The target is a GATA-type domain-containing protein from Acidobacteriota: MAKSYYVGMELEAPCGRCKGETRHRIHTITDGTPERLICNSCGSVHKFRPERPAKPEAAPRAPRMATQAAPKPTASPSRFQELMIAEQAGAKAQPYSAAQRWDEGMWMDHPSFGLGRVQRRASRKVEVLFREGLKTLISA

The starting binder is an 82-residue minibinder: SFLYFLLGIRAESPEDALSVIFARFHDFMDYLRREEGRRMTRRELREAIRLAKRELRRLPPGAPRSILRLLEESMREEFRDQ

The predicted pose of the binder on its target:
Amino acid sequence: MAKSYYVGMELEAPCGRCKGETRHRIHTITDGTPERLICNSCGSVHKFRPERPAKPEAAPRAPRMATQAAPKPTASPSRFQELMIAEQAGAKAQPYSAAQRWDEGMWMDHPSFGLGRVQRRASRKVEVLFREGLKTLISA
Amino acid sequence: SFLYFLLGIRAESPEDALSVIFARFHDFMDYLRREEGRRMTRRELREAIRLAKRELRRLPPGAPRSILRLLEESMREEFRDQ
């Protein structure tokens, strides 16, 4: 699987400051491999840690259905996911517009960030919780 | 540099692009505070505004003047509130 990386490309990676997986943008690339990433949630710049490819030693096919995709369980739902389910975000979401007034508790459907829940409003801006983290957006 | 925070933006409309660029500007201010322990300077603000407007103009079909002004005003307000 050859991957083409480019500066600014988004991908998920662990962020030491956020203590979890967040979306990052590639900051620098060396030899075709990302070297440093910028976390979209906190803005930290850190080294890219390559995904550990499956090193299949397949022991005899036996493996399990390893070819069946060893499911990697996710232990607990994120705060975003809990709110999305509890508040029926898909039914409530309105398309994002900077010309619309957004208040705490509203859900938006952002063309770039997807579903997001307004967590706090300050003046003409809102902090919005998306799957990849908090972002500050303009509101009326 | 803020230029690195603007890389890779794709947007469906000028309003979408504005929202993404503003979010990246906020990320840059947070980066300066968290990783460099300082606030953005006025010179950095002027450069960031220049780069943000350039990025908006680069995206087809180009941003209306009202969108450019809203972005600049919002960036200046955020700078004042840092």

The site combines target strand residues H110, F113, K125 and L134 through I138 with target loop residues Y96 through A99, P111 and S112. It offers a mix of hydrophobic side chains, hydrogen-bonding groups and positive charges. All structures and outcomes here come from computation, so experiments might tell a different story. Each trial makes one mutation in the baseline, the best design so far.

What happens with S19→P in the binder's helix 2, where serine touches target Y96 and hydrogen-bonds to target H110?

Prediction: The variant ranks far lower and cannot be placed reliably on the target. Proline lacks both serine's hydroxyl and a backbone NH, so it probably costs the hydrogen bond while also distorting the helix.

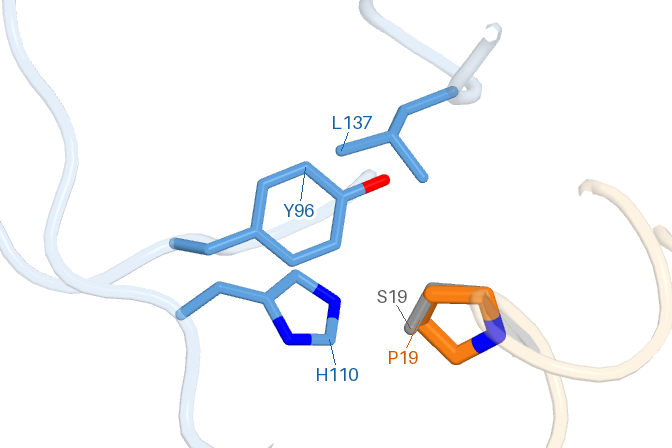
S19→P laid onto the earlier pose, with the old side chain gray, the new one orange and target Y96, H110 and L137 blue. In every panel, a dashed line is a polar contact in that particular model; the text goes by what most predictions agree on, which may be fewer bonds.

How does L7→P fare, replacing a binder loop leucine that rests against target V7 and G8?

Prediction: This mutation is expected to hurt. The binder shifts, its proline only grazes target S4 and Y5, and binder Y4, F5 and Y31 lose their respective contacts with target H27, I38 and V45. Restricting the loop's backbone may pull these side chains out of position.

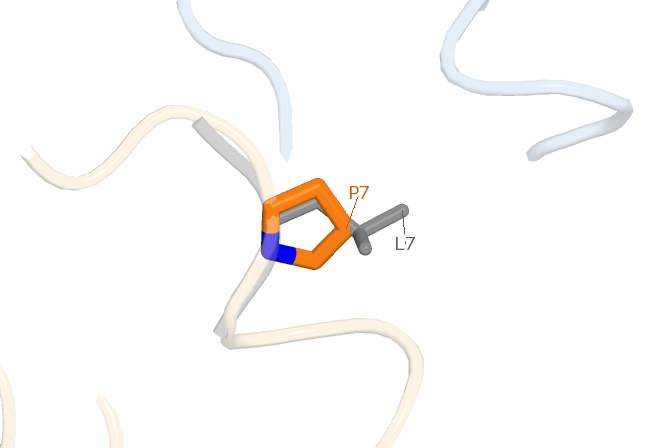
L7→P, with the old binder laid onto the new pose.

Binder A23, in helix 2, sits against target F113. What does A23→I do?

Prediction: Predicted affinity decreases. Isoleucine reaches target K135 and L137 as well as F113. Elsewhere, binder L70 meets target I38, while binder R34 leaves target R17. Touching more residues need not mean fitting better: a beta-branched side chain may crowd this spot, and it suits a helix less well than alanine.

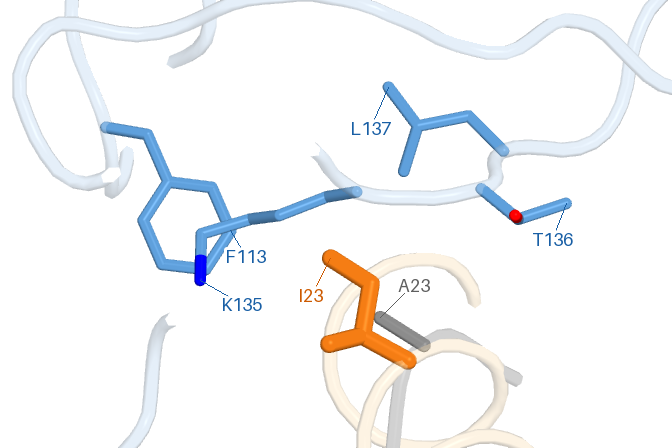
A23→I beside target F113, K135, T136 and L137.

What follows from L18→F, at a helix 2 position where the binder contacts target I138?

Prediction: The mutation is predicted to be severely damaging, and the binding arrangement becomes uncertain. Both side chains are hydrophobic, so the likely problem is shape, with a broad, rigid ring unable to fit where leucine does.

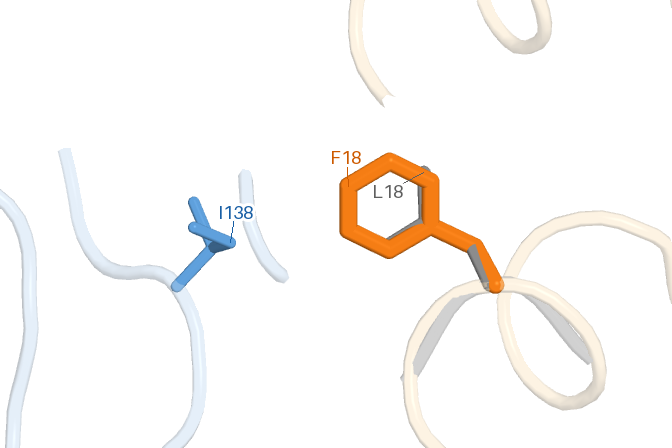
L18→F beside target I138.

Binder D81, in the C-terminal loop, forms a salt bridge with target K125. How does D81→P compare?

Prediction: It ranks higher and becomes the baseline. Proline makes no lasting contact with the target, so the contacts do not explain the gain. It may steady the end of the chain, where there is little helix left to disrupt.

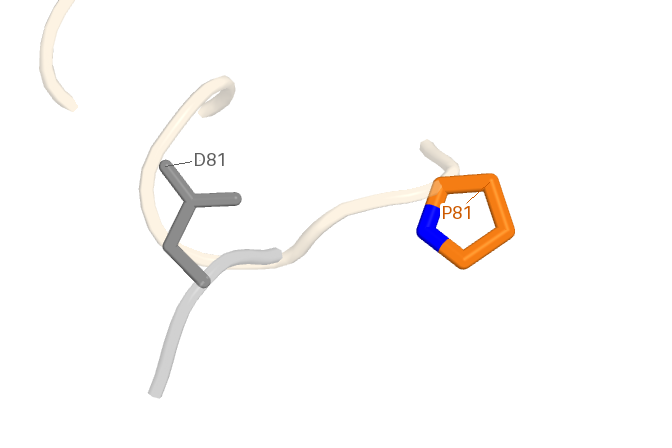
D81→P, with the old binder laid onto the new pose.

What about H26→G, at a helix 2 histidine that lies against target K125 and T136 in this baseline?

Prediction: The mutation is expected to reduce affinity sharply. Glycine has no consistent hold on the target. New contacts appear, with binder F22 touching target K125 and binder D27 and E77 forming salt bridges to target K135 and K125, respectively. These apparently cannot offset the lost packing and glycine's tendency to loosen a helix.

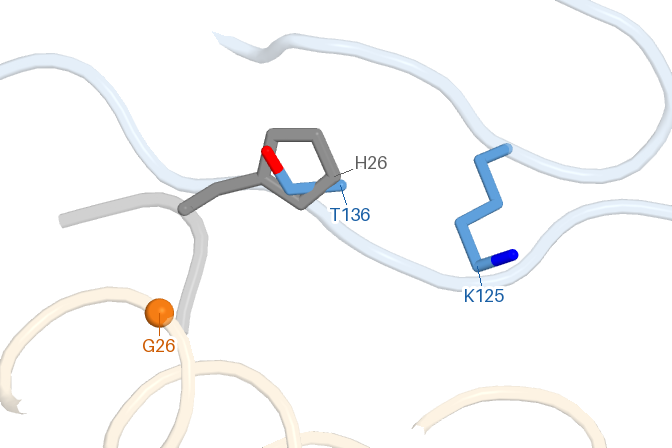
H26→G beside target K125 and T136.

In the binder's helix 4, S74 touches target I138. What is the effect of S74→D?

Prediction: The design ranks far below the baseline, with no dependable bound position. Aspartate probably puts a negative charge against the hydrophobic isoleucine, where it would have to shed water without gaining a partner.

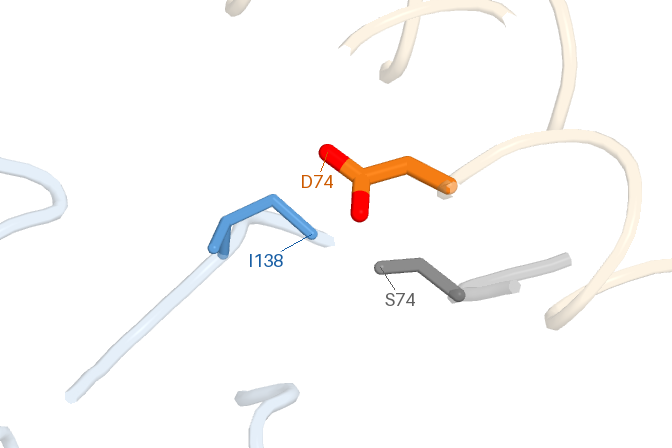
S74→D beside target I138.

The binder's loop residue G8 has no regular contact with the target. What comes of G8→Y?

Prediction: Predicted affinity is essentially unchanged, and the baseline keeps glycine. Tyrosine contacts target V7, G8, R25, H27 and I38, hydrogen-bonding to both the side chain and backbone of H27. The pose moves, adding a hydrogen bond from binder E15 to the target A99 backbone and a salt bridge from binder D27 to target K135. The cost of rearranging the loop may cancel these gains.

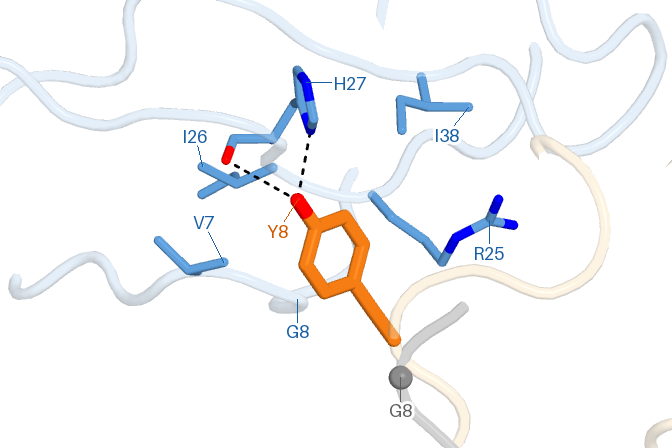
Binder G8→Y among target V7, G8, R25, I26, H27 and I38.

Where does E78→S rank, given that this helix 4 glutamate lies against target K125 and forms a salt bridge with it?

Prediction: It ranks higher and joins D81→P in the baseline. Serine still engages target K125, now through a hydrogen bond. Exposed salt bridges often contribute little, and a short, neutral side chain may hold the lysine at a lower cost in lost motion and displaced water.

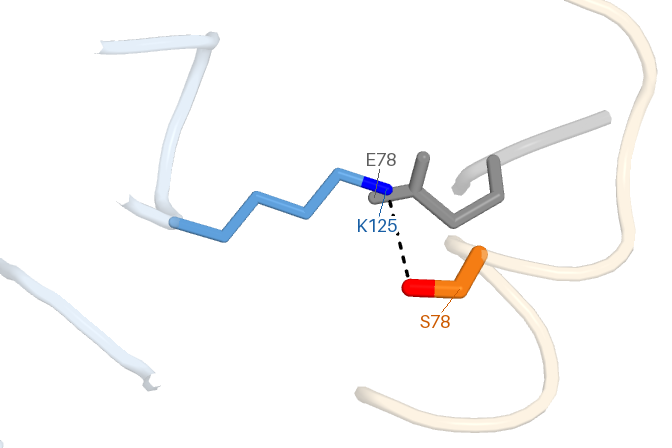
E78→S beside target K125.

Binder V20 contacts target F113 from helix 2. Does V20→L change anything?

Prediction: It is expected to reduce affinity. Leucine retains the contact with target F113 and also reaches target S112. Since leucine generally suits helices better than valine, the likelier cause is an awkward fit of the longer side chain beside the target loop.

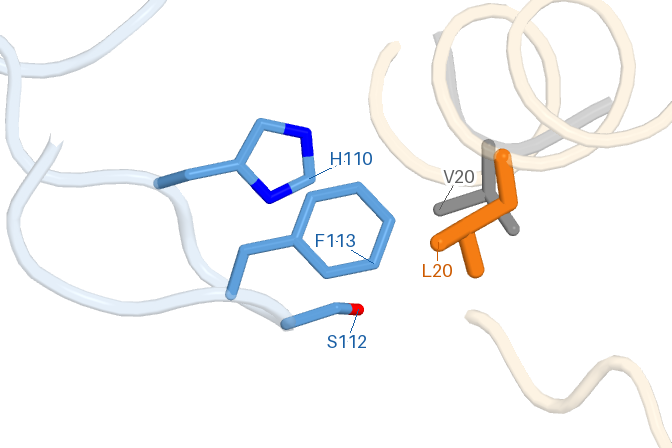
V20→L beside target H110, S112 and F113.

What does F5→Y do in the binder's helix 1, where phenylalanine leans on target I38?

Prediction: The mutation is predicted to be tolerated, with no clear benefit, and is not carried forward. Tyrosine keeps the same contact, and binder R24 gains one with target R25. The shared aromatic ring probably does the work, leaving the hydroxyl little to add.

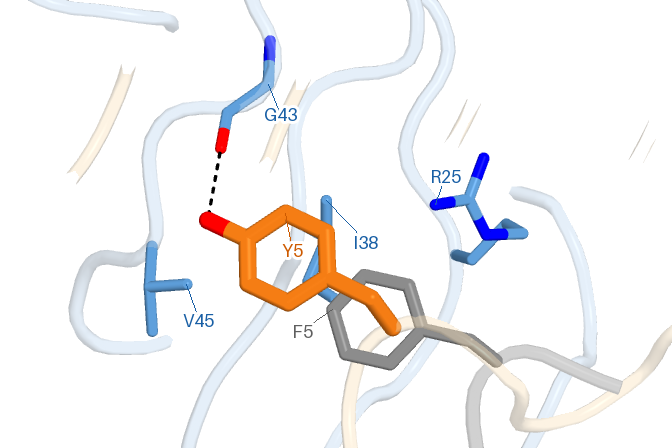
F5→Y near target R25, I38, G43 and V45.

Binder F22, in helix 2, lies across target K125, T136, L137 and I138. How does the design respond to F22→R?

Prediction: Predicted affinity decreases steeply, and no trustworthy pose emerges. The ring covers a largely nonpolar strand surface. Arginine likely gives up that fit while bringing a positive charge close to target K125.

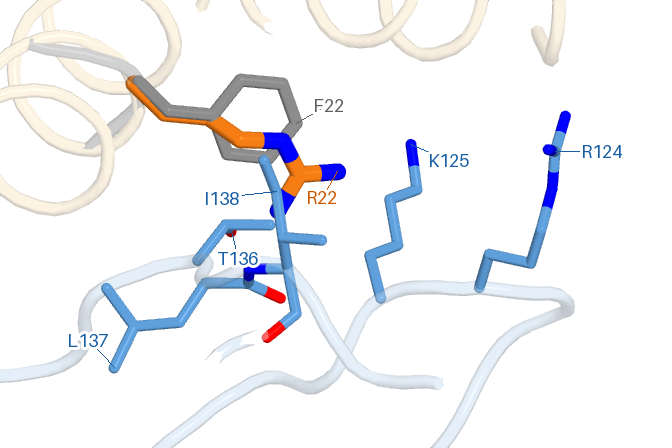
F22→R laid onto the earlier pose, with target R124, K125, T136, L137 and I138.

Farther along helix 2, binder E35 touches target V45. What happens with E35→I?

Prediction: The variant ranks about level with the baseline, which keeps glutamate. Isoleucine only brushes target R17 and C42. Such a different side chain making so little difference suggests that this position contributes little to the interface.

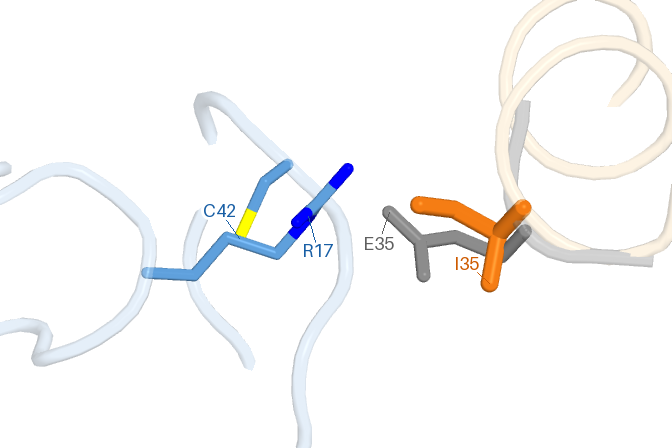
E35→I near target R17 and C42, with the old binder laid onto the new pose.

Binder A23 now contacts both F113 and K135 on the target. How does A23→L fare?

Prediction: It is expected to hurt badly. Leucine touches target F113, K135 and T136, but the binder moves. Binder S19 loses its packing with target Y96, and binder V20 with target F113, while binder H26 trades packing against target K125 for a hydrogen bond. New contacts from binder L70 to target A98 and binder E77 to target S123 do not compensate. The added bulk seems to pry neighboring residues out of place.

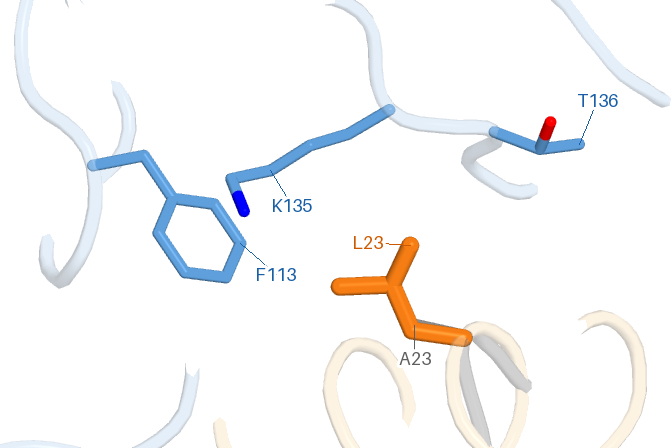
A23→L beside target F113, K135 and T136, with the old binder laid onto the new pose.

And A23→F, which puts an aromatic ring where that alanine meets target F113 and K135?

Prediction: This variant ranks far lower too. Phenylalanine keeps only the contact with target K135, and the altered pose brings binder D27 near the like charge of target E10. Isoleucine, leucine and phenylalanine all trail alanine, which points to a space with room for only a small side chain.

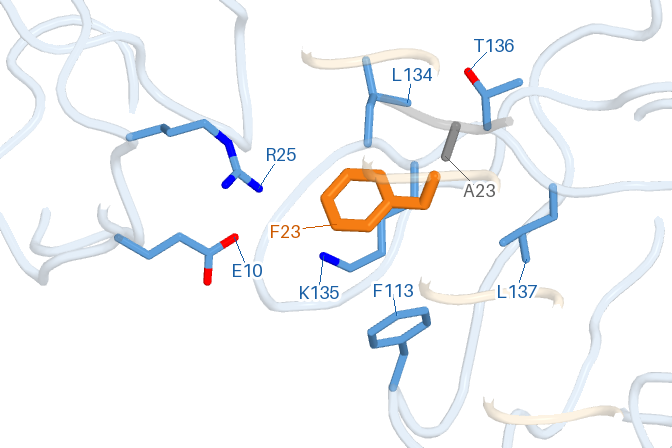
A23→F with target E10, R25, F113 and L134 through L137.

Binder D16, early in helix 2, touches target P111 and hydrogen-bonds to target S112. What is the effect of D16→I?

Prediction: The mutation is expected to enhance affinity and enters the baseline. Isoleucine gives up the hydrogen bond but stays against target P111. As the pose adjusts, binder E12 also meets target P111, and binder E15 contacts target A98 and hydrogen-bonds to the target A99 backbone. A hydrophobic side chain probably suits proline's nonpolar ring better than a charged one does.

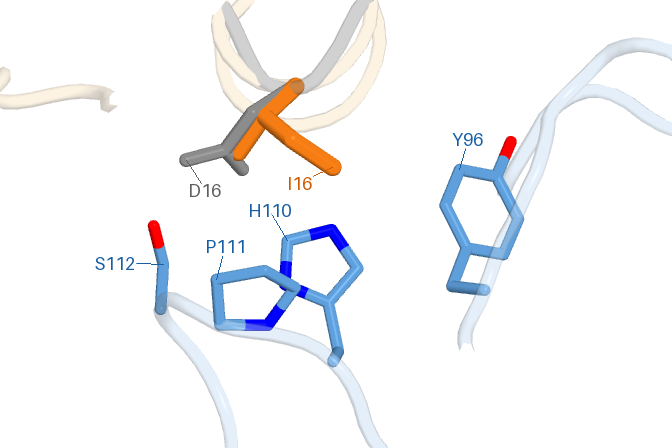
D16→I near target Y96, H110, P111 and S112, with the old binder laid onto the new pose.

The best design overall carries D16→I, E78→S and D81→P. It ranks far higher than the start, and its interface is predicted with confidence.

Its sequence is: SFLYFLLGIRAESPEIALSVIFARFHDFMDYLRREEGRRMTRRELREAIRLAKRELRRLPPGAPRSILRLLEESMRESFRPQ

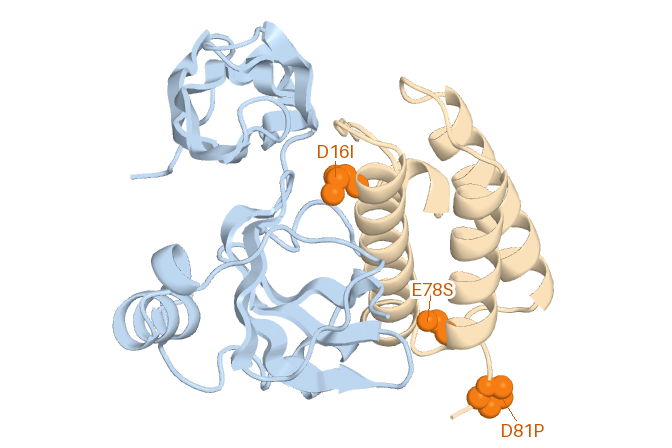
The final complex, with the target pale blue, the binder pale orange and the side chains that differ from the start as orange spheres.

For this target, the predictions favor an interface carried by the binder's helix 2. Its hydrophobic center needs closely matched sizes: aromatic F22 across target K125 and T136 through I138, aliphatic L18 against target I138, and compact V20 and A23 against target F113. Around that center, binder S19 supplies a hydroxyl for target H110, binder H26 covers target K125 and T136, and hydrophobic I16 suits target P111. The final model also has binder E15 hydrogen-bonding to the target's S97 through A99 loop and binder D27 pairing with target K135, though neither position is tested by mutation.

On helix 4, the predictions prefer small, neutral serines to acidic residues, both at binder position 74 beside target I138 and at 78 beside target K125. Proline is favored at binder position 81, even at the cost of a salt bridge. The changes they argue against are extra bulk at binder positions 18, 20 and 23, arginine at 22 or aspartate at 74, proline at 7 or 19, and glycine at 26.